Recognition of an archaeal Gar1 protein by a nanobody

An aspartate, flanked by a tyrosine and two isoleucines, stands out on the strands of this site on Gar1, an H/ACA RNA-protein complex protein from Archaeoglobales. None of these nanobodies was made or assayed; all structures and outcomes were computed.

Target sequence: MRLRKAGIVKHVTSRFVVVSANPEALPKVGSQIFTKRMEKIGVVYDIIGPVKSPFLLIKPGKGAKLNLSSEKLFVKGDDNGRSRKGKGSRKERGRKRNRKKGN

Starting nanobody: QVQLQESGGGLVQAGGSLRLSCAASGRTSSIRTMGWFRQAPGTEREFVAAIHWIVGISYYADSVKGRFTISIDKAKNTVYLQMNSLKPEDTAVYYCAAREPGLSYPEFGYWGQGTQVTVSS

Structure prediction before any mutation:
Amino acid sequence: MRLRKAGIVKHVTSRFVVVSANPEALPKVGSQIFTKRMEKIGVVYDIIGPVKSPFLLIKPGKGAKLNLSSEKLFVKGDDNGRSRKGKGSRKERGRKRNRKKGN
Amino acid sequence: QVQLQESGGGLVQAGGSLRLSCAASGRTSSIRTMGWFRQAPGTEREFVAAIHWIVGISYYADSVKGRFTISIDKAKNTVYLQMNSLKPEDTAVYYCAAREPGLSYPEFGYWGQGTQVTVSS
């Protein structure tokens, strides 16, 4: 099976499917998202939320079935960046401006 | 490109409330997420709260859940932080921050100057 779990649907809005995701296995922005039956839902539009508890925002594709309450959603194995870095290692950070450092 | 201006800081007694505002100007159409960070003297800046500009989903640091509420007014390009039940531990400079699509999650790329919040016993 080339599918890997992307997360569990939290709710569906008019513009996005919101998915609670595993911080250690985040898909990349732009990854295609599927049901267990390989039905295309849409693509990862953005990743938001706390580092320990991230959410995926999925932009639905044309004609996607959005009756998805509490469903598990998937990416293809390559799309979750089965990378050396792991997704859960990131921290919430802001880029500092130099003049704020002394305040 | 994007300028952020905080307001609403000040001195308040423990148990009190303050509302912070952050107005965004410039090329604001690229903003995806806005939020608040804070820094007390001698500490690292810490995340407080953020809200997604399009979806309106908000999230909070554990230390402020149930006491702080973040909201947005898209017509004014403004984010608010309602801070209730304030504690001396909330004393810090509060920074407004914004994230645009080109930054890797979870980084924020635009920052305000900060507004001081002081909570006295």

Numbering is sequential along each chain. Every substitution was made in the nanobody, and each design was compared with the best so far, the parent sequence.

The first design combined Arg32Lys in CDR1 with Tyr59Asn in CDR2, and computed binding went down. Arg32 had only grazed target Tyr45, whereas Tyr59 had rested against target Gly49 and Pro50. Asparagine offers less surface to that loop, but the variant could not be placed reliably, and neither substitution could be singled out.

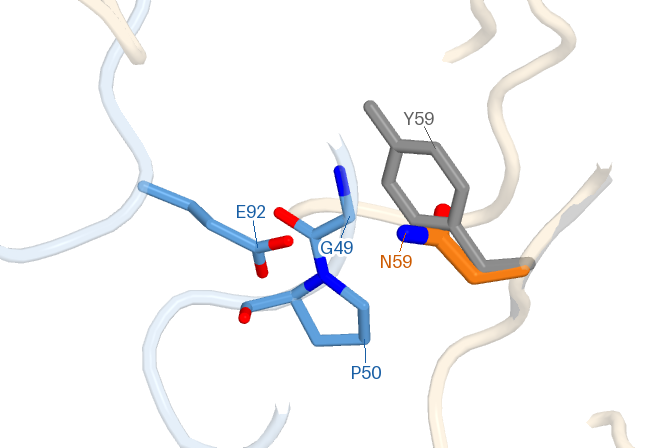
Tyr59Asn on the parent's pose with target Gly49, Pro50 and Glu92; old side chains are gray, new ones orange and target residues blue. Dashes in these pictures mark polar contacts in a single prediction; only those that persist from model to model count as bonds in the text.

With Pro106Tyr in CDR3, predicted affinity increased. Both side chains touched target Val51, but the pose shifted. Binder Tyr105 traded hydrogen bonds to the backbone of target Gly49 and Pro50 for one to the Val51 backbone, and binder Glu107 gained a salt bridge to target Arg93. Replacing the rigid proline may have let CDR3 settle differently. This design became the parent sequence.

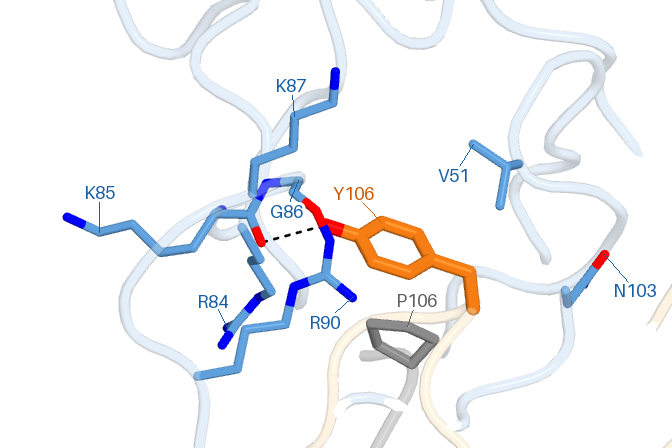
Pro106Tyr with target Val51, Arg84 and Arg90.

Tyr59Phe was predicted to be severely damaging. In the parent, Tyr59 both covered target Gly49 and Pro50 and hydrogen-bonded to the Gly49 backbone. Phenylalanine keeps the ring but lacks the hydroxyl, so the lack of a dependable binding mode suggested that this bond mattered.

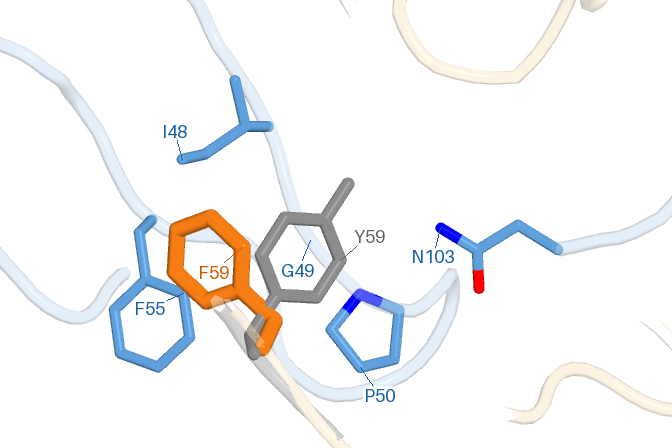
Tyr59Phe on the parent's pose with target Gly49 and Pro50.

Computed binding fell sharply with Tyr106Arg. The ring that had lain against target Val51 became a flexible, charged chain, and no convincing complex emerged. Arginine is probably a poor partner for that nonpolar patch.

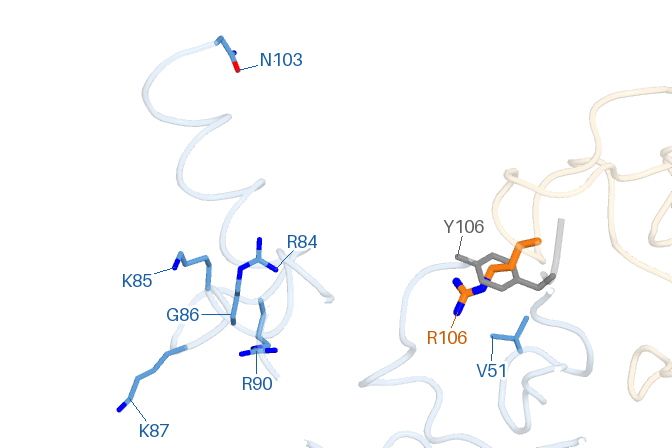
Tyr106Arg with target Val51, Lys85 and Arg90.

The CDR3 pair Ser104Tyr and Tyr105Lys greatly underperformed in silico, leaving the orientation uncertain. Ser104 had no lasting contact, but Tyr105 had nestled among target Leu26, Ile47, Ile48, Gly49, Val51 and Pro54. A charge in those hydrophobic surroundings was the likelier cause, although the added bulk at 104 could have contributed.

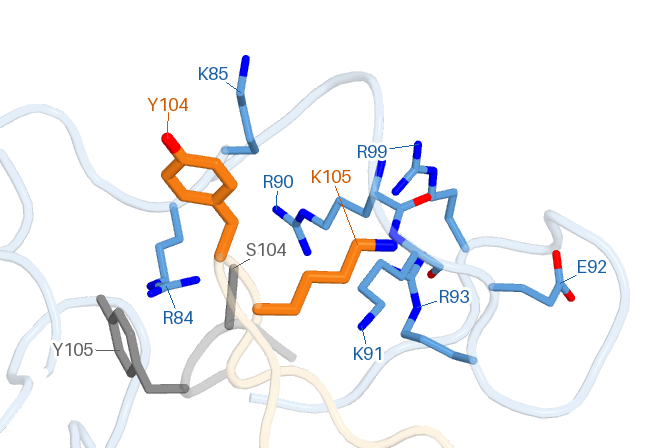
Ser104Tyr and Tyr105Lys on the parent's pose with target Arg90, Glu92 and Arg93.

When Val55Phe in CDR2 accompanied Tyr106Asp, predicted affinity decreased. The phenylalanine kept the valine's contacts with target Phe16 and Leu57 and also reached Tyr45, while the aspartate still touched target Val51. In the shifted pose, binder Ile57 also met target Phe16 and Leu57. The extra contacts may not have compensated for exchanging a ring for a carboxylate beside valine.

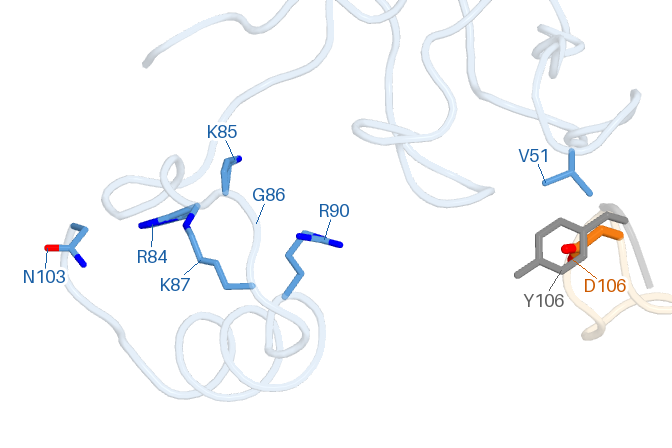
Tyr106Asp with target Val51, Lys87 and Arg90.

Arg32Lys together with Arg99His in CDR3 lowered computed binding steeply. Both arginines had formed salt bridges with target Asp46, and Arg99 had also hydrogen-bonded to the target's Ile47 backbone. Histidine is shorter and mostly neutral, so it would hardly reproduce either interaction. The model settled on no clear arrangement, and the lysine's share remained unknown.

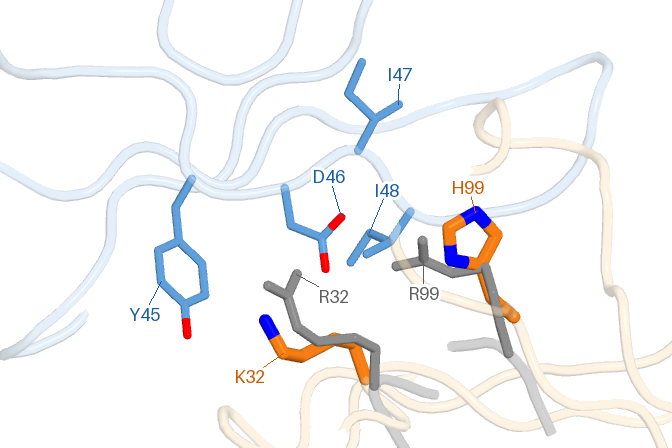
Arg32Lys and Arg99His with target Asp46 and Ile47.

Pairing His52Lys in CDR2 with Tyr59Phe was predicted to be highly damaging, and the binder's position became doubtful. His52 had hydrogen-bonded to target Asp46 while leaning on target Ile48 and Leu57, a dual role suited to a polar ring. Because Tyr59Phe alone had been so costly, the result said little about lysine.

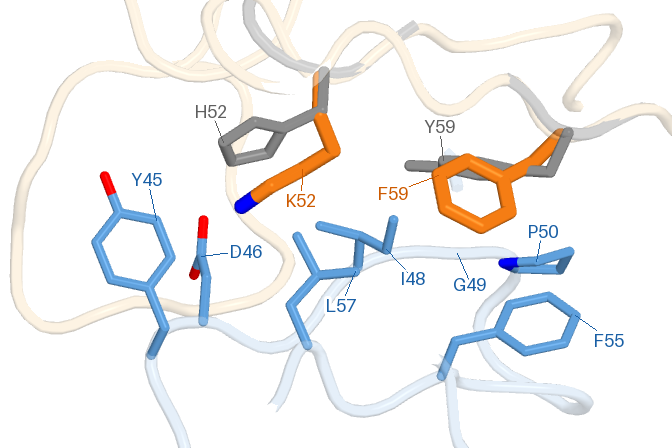
His52Lys and Tyr59Phe on the parent's pose with target Asp46, Ile48, Gly49 and Leu57.

Tyr105Phe caused a large decrease in predicted affinity. Phenylalanine could in principle fill the same hydrophobic niche, yet no trustworthy complex was found. Tyr105 had hydrogen-bonded to the backbone of target Val51, and its hydroxyl presumably helped fix the ring in place.

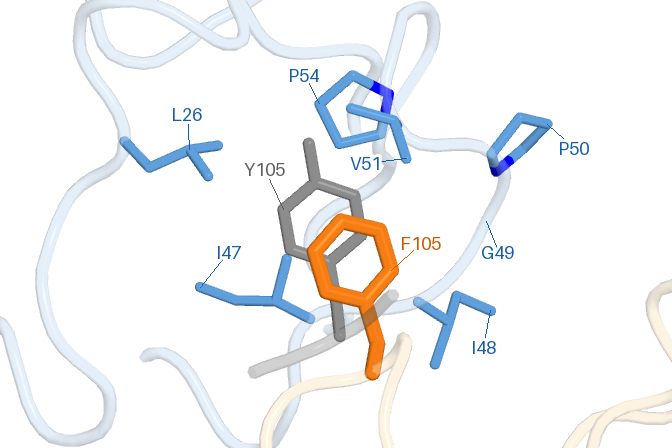
Tyr105Phe with target Leu26, Ile47, Val51 and Pro54.

Glu107Phe with Phe108Leu, both in CDR3, performed far below the parent in silico and gave no secure placement. Glu107 had paired with target Arg93, which Phe108 only brushed. Removing the countercharge was a plausible cause, though it was not tested alone.

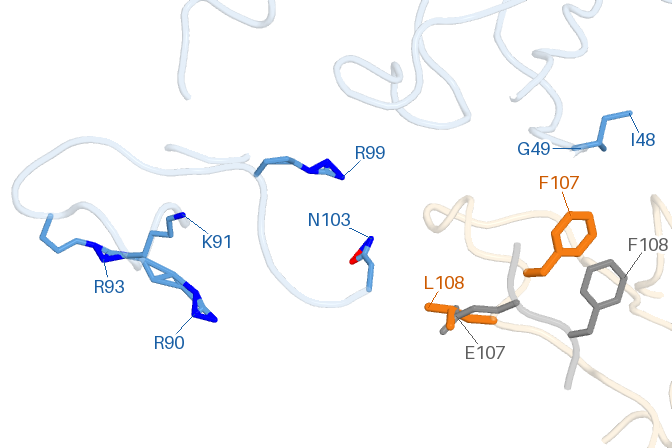
Glu107Phe and Phe108Leu with target Arg90, Lys91 and Arg93.

For Tyr105Val with Tyr110Leu in CDR3, computed binding dropped heavily and the geometry was unresolved. Tyr110 had made no persistent contact. Valine at 105 is hydrophobic but lacks tyrosine's reach and hydroxyl, which probably mattered more.

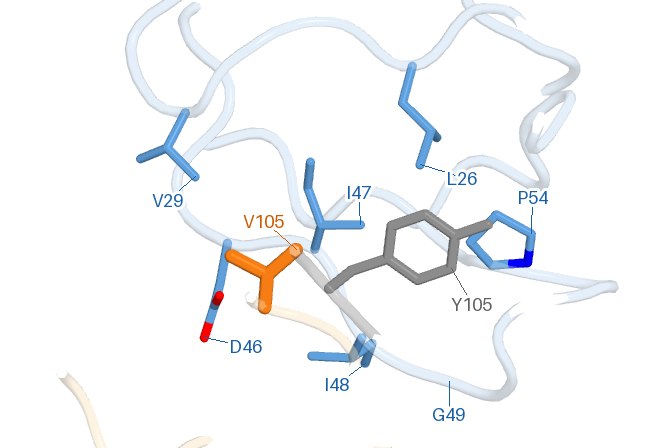
Tyr105Val with target Leu26, Ile47, Ile48 and Pro54.

Thr33Asp in CDR1 with Ser58Ala in CDR2 strongly decreased predicted affinity, with no credible pose remaining. Thr33 had lightly touched target Ile48, and Ser58 had no regular partner. These sparse contacts explained little, although a carboxylate near isoleucine may be unfavorable.

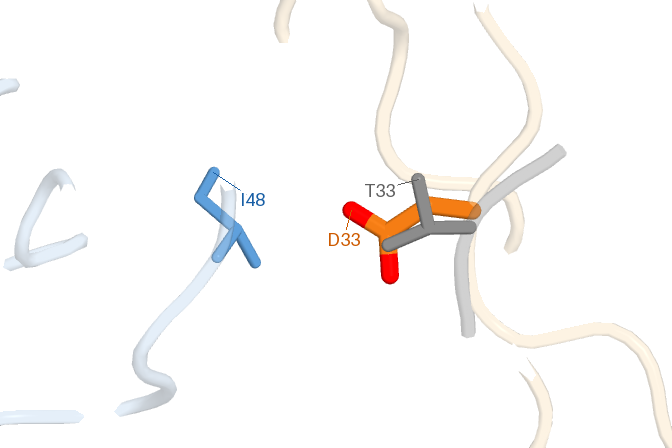
Thr33Asp with target Ile48.

Ile57Leu in CDR2 with Ser104Ala outperformed the parent in silico. Binder residue 57 kept its contact with target Ile48 and exchanged target Val18 for Phe55, while residue 104 had no steady contact before or after. Leucine's branching may fit this hydrophobic surface better, but an indirect effect of alanine could not be excluded. Both substitutions entered the parent sequence.

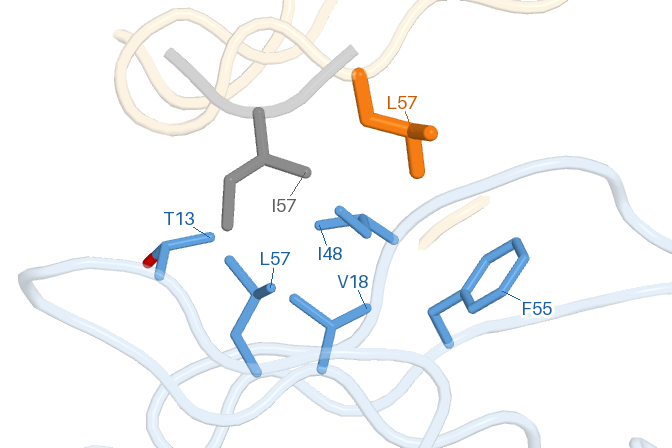
Ile57Leu with target Val18, Ile48 and Phe55.

Combining Gly102Tyr in CDR3 with Phe108Leu was predicted to be very damaging, and the complex was poorly defined. Gly102 had no stable contact, but the backbone of Phe108 now hydrogen-bonded to that of target Arg93 and Arg95. Leucine retains those backbone groups, so either substitution may instead have disturbed the shape of CDR3.

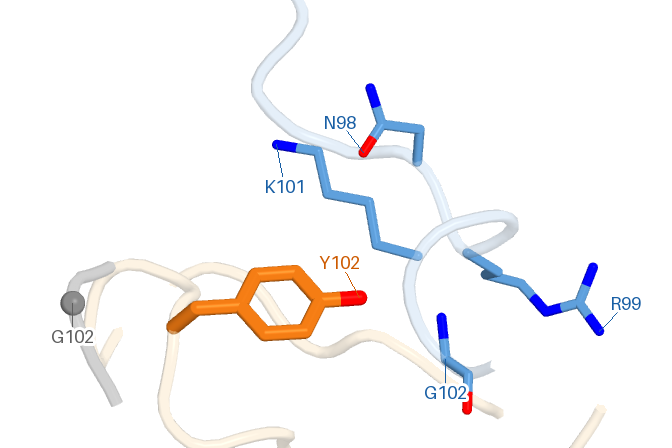
Gly102Tyr with target Asn98, Arg99 and Lys101.

Tyr106Asp on its own sent computed binding down sharply. In this parent, Tyr106 touched target Val51 and the stretch from Arg90 to Arg93, with a backbone hydrogen bond to Arg93. Aspartate kept only Val51. As the pose moved, the binder's framework lost the contacts of Phe37 with target Glu92 and Arg93, and the salt bridge from Glu44 to target Lys91. Despite its positive charge, this stretch apparently favored a broad ring over a small acid.

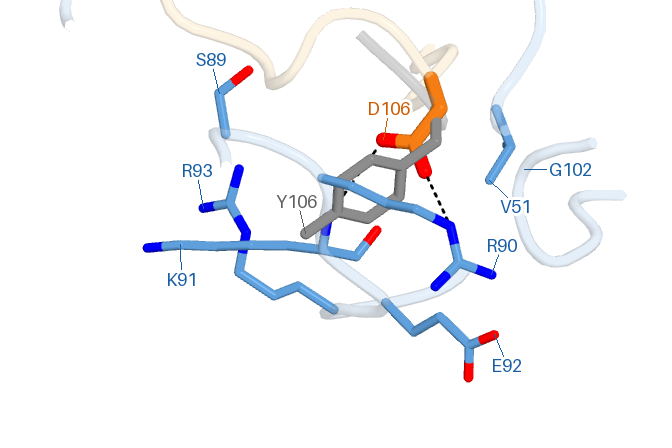
Tyr106Asp with target Val51 and Arg90 to Arg93.

Ser29Phe and Arg32Tyr, both in CDR1, produced a large increase in predicted affinity. Arg32 gave up its contact with target Tyr45 and its salt bridge to Asp46, and neither new ring steadily touched the target. Instead, binder Ile31 met target Tyr45 and binder Pro101 met target Asp46. The rings may have reorganized the loops, but the contacts did not explain so large a gain or show which substitution supplied it. Both were carried forward.

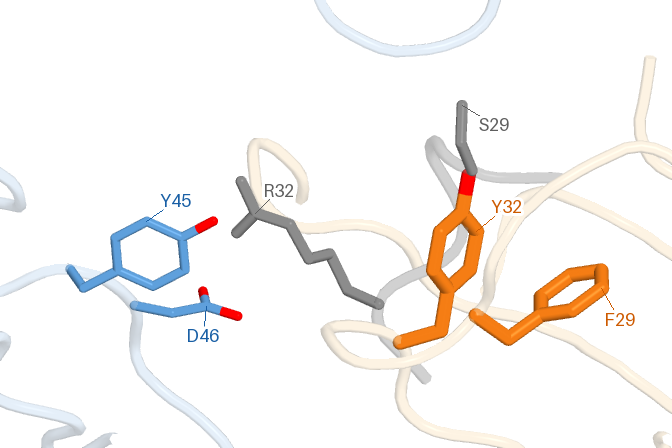
Ser29Phe and Arg32Tyr with target Tyr45 and Asp46.

With Tyr59Gln and Tyr106Pro, computed binding declined drastically and no reliable fit was obtained. Glutamine removed the ring lying over target Gly49 and Pro50. Proline removed the ring spanning target Val51 and the Arg93 loop, and it cannot donate a backbone hydrogen bond. Either loss might have sufficed.

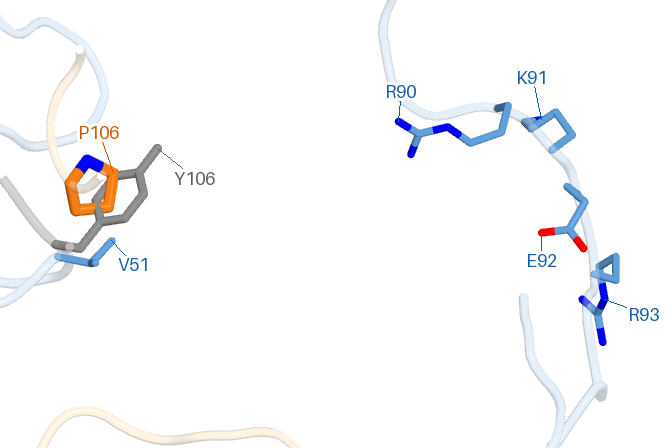
Tyr106Pro with target Val51, Arg90, Glu92 and Arg93.

Glu100Leu with Pro101Ala in CDR3 underperformed badly in silico. Residue 100 had no consistent contact in either form, while alanine lost the proline's contact with target Asp46. In the altered pose, binder Tyr32 and His52 reached target Asp46 and binder Val55 reached target Phe16, but binder Ile31 left target Tyr45, and framework Phe37 and Phe47 left target Glu92. The original pair may have braced CDR3.

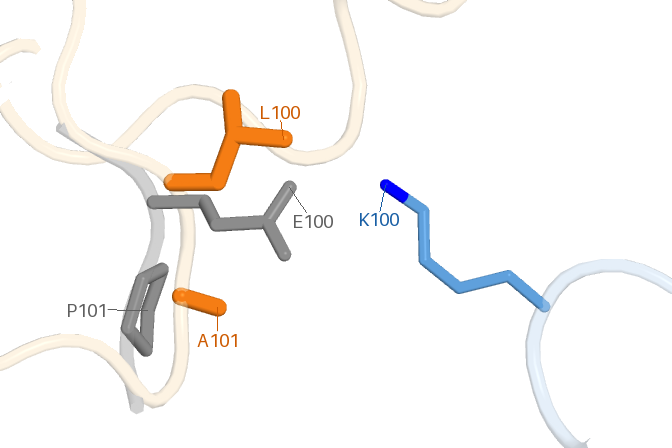
Glu100Leu and Pro101Ala with target Lys100, the parent laid onto the new pose.

The best design overall carried Ser29Phe, Arg32Tyr, Ile57Leu, Ser104Ala and Pro106Tyr. It far outperformed the starting nanobody in silico, and its interface was predicted with confidence.

Final nanobody: QVQLQESGGGLVQAGGSLRLSCAASGRTFSIYTMGWFRQAPGTEREFVAAIHWIVGLSYYADSVKGRFTISIDKAKNTVYLQMNSLKPEDTAVYYCAAREPGLAYYEFGYWGQGTQVTVSS

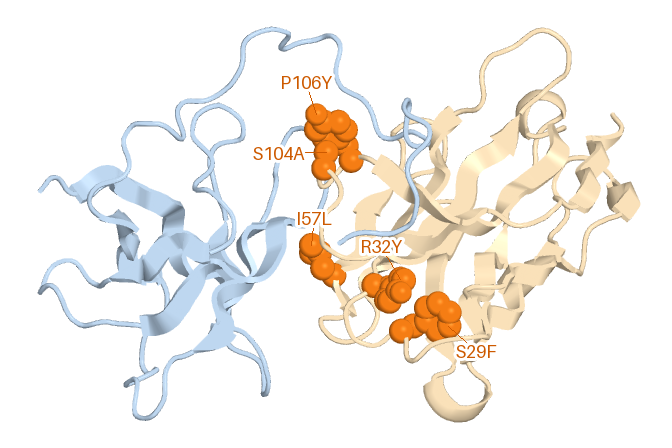
The final complex, with the target pale blue, the binder pale orange and substituted side chains as orange spheres.

The predictions favor three binder tyrosines: Tyr59 over target Gly49 and Pro50, Tyr105 in the hydrophobic niche beside target Ile47 and Val51, and Tyr106 between target Val51 and the Arg93 loop. At 59 and 105, even phenylalanine was a poor replacement, pointing to a need for the hydroxyl as well as the ring. At 106, proline and either charge fared worse.

With less certainty, since these positions changed only in pairs, the predictions favor binder Arg99 opposite target Asp46, Glu107 opposite target Arg93, and His52 with nonpolar Val55 and Leu57 against the target's hydrophobic strands. They also support aromatic residues at binder positions 29 and 32, taken together, and keeping Glu100, Pro101, Gly102 and Phe108 in CDR3. The changes to avoid are those that strip a hydroxyl from beside the target's backbone, put a charge against its nonpolar patches, or risk reshaping CDR3 where it holds the Arg93 loop.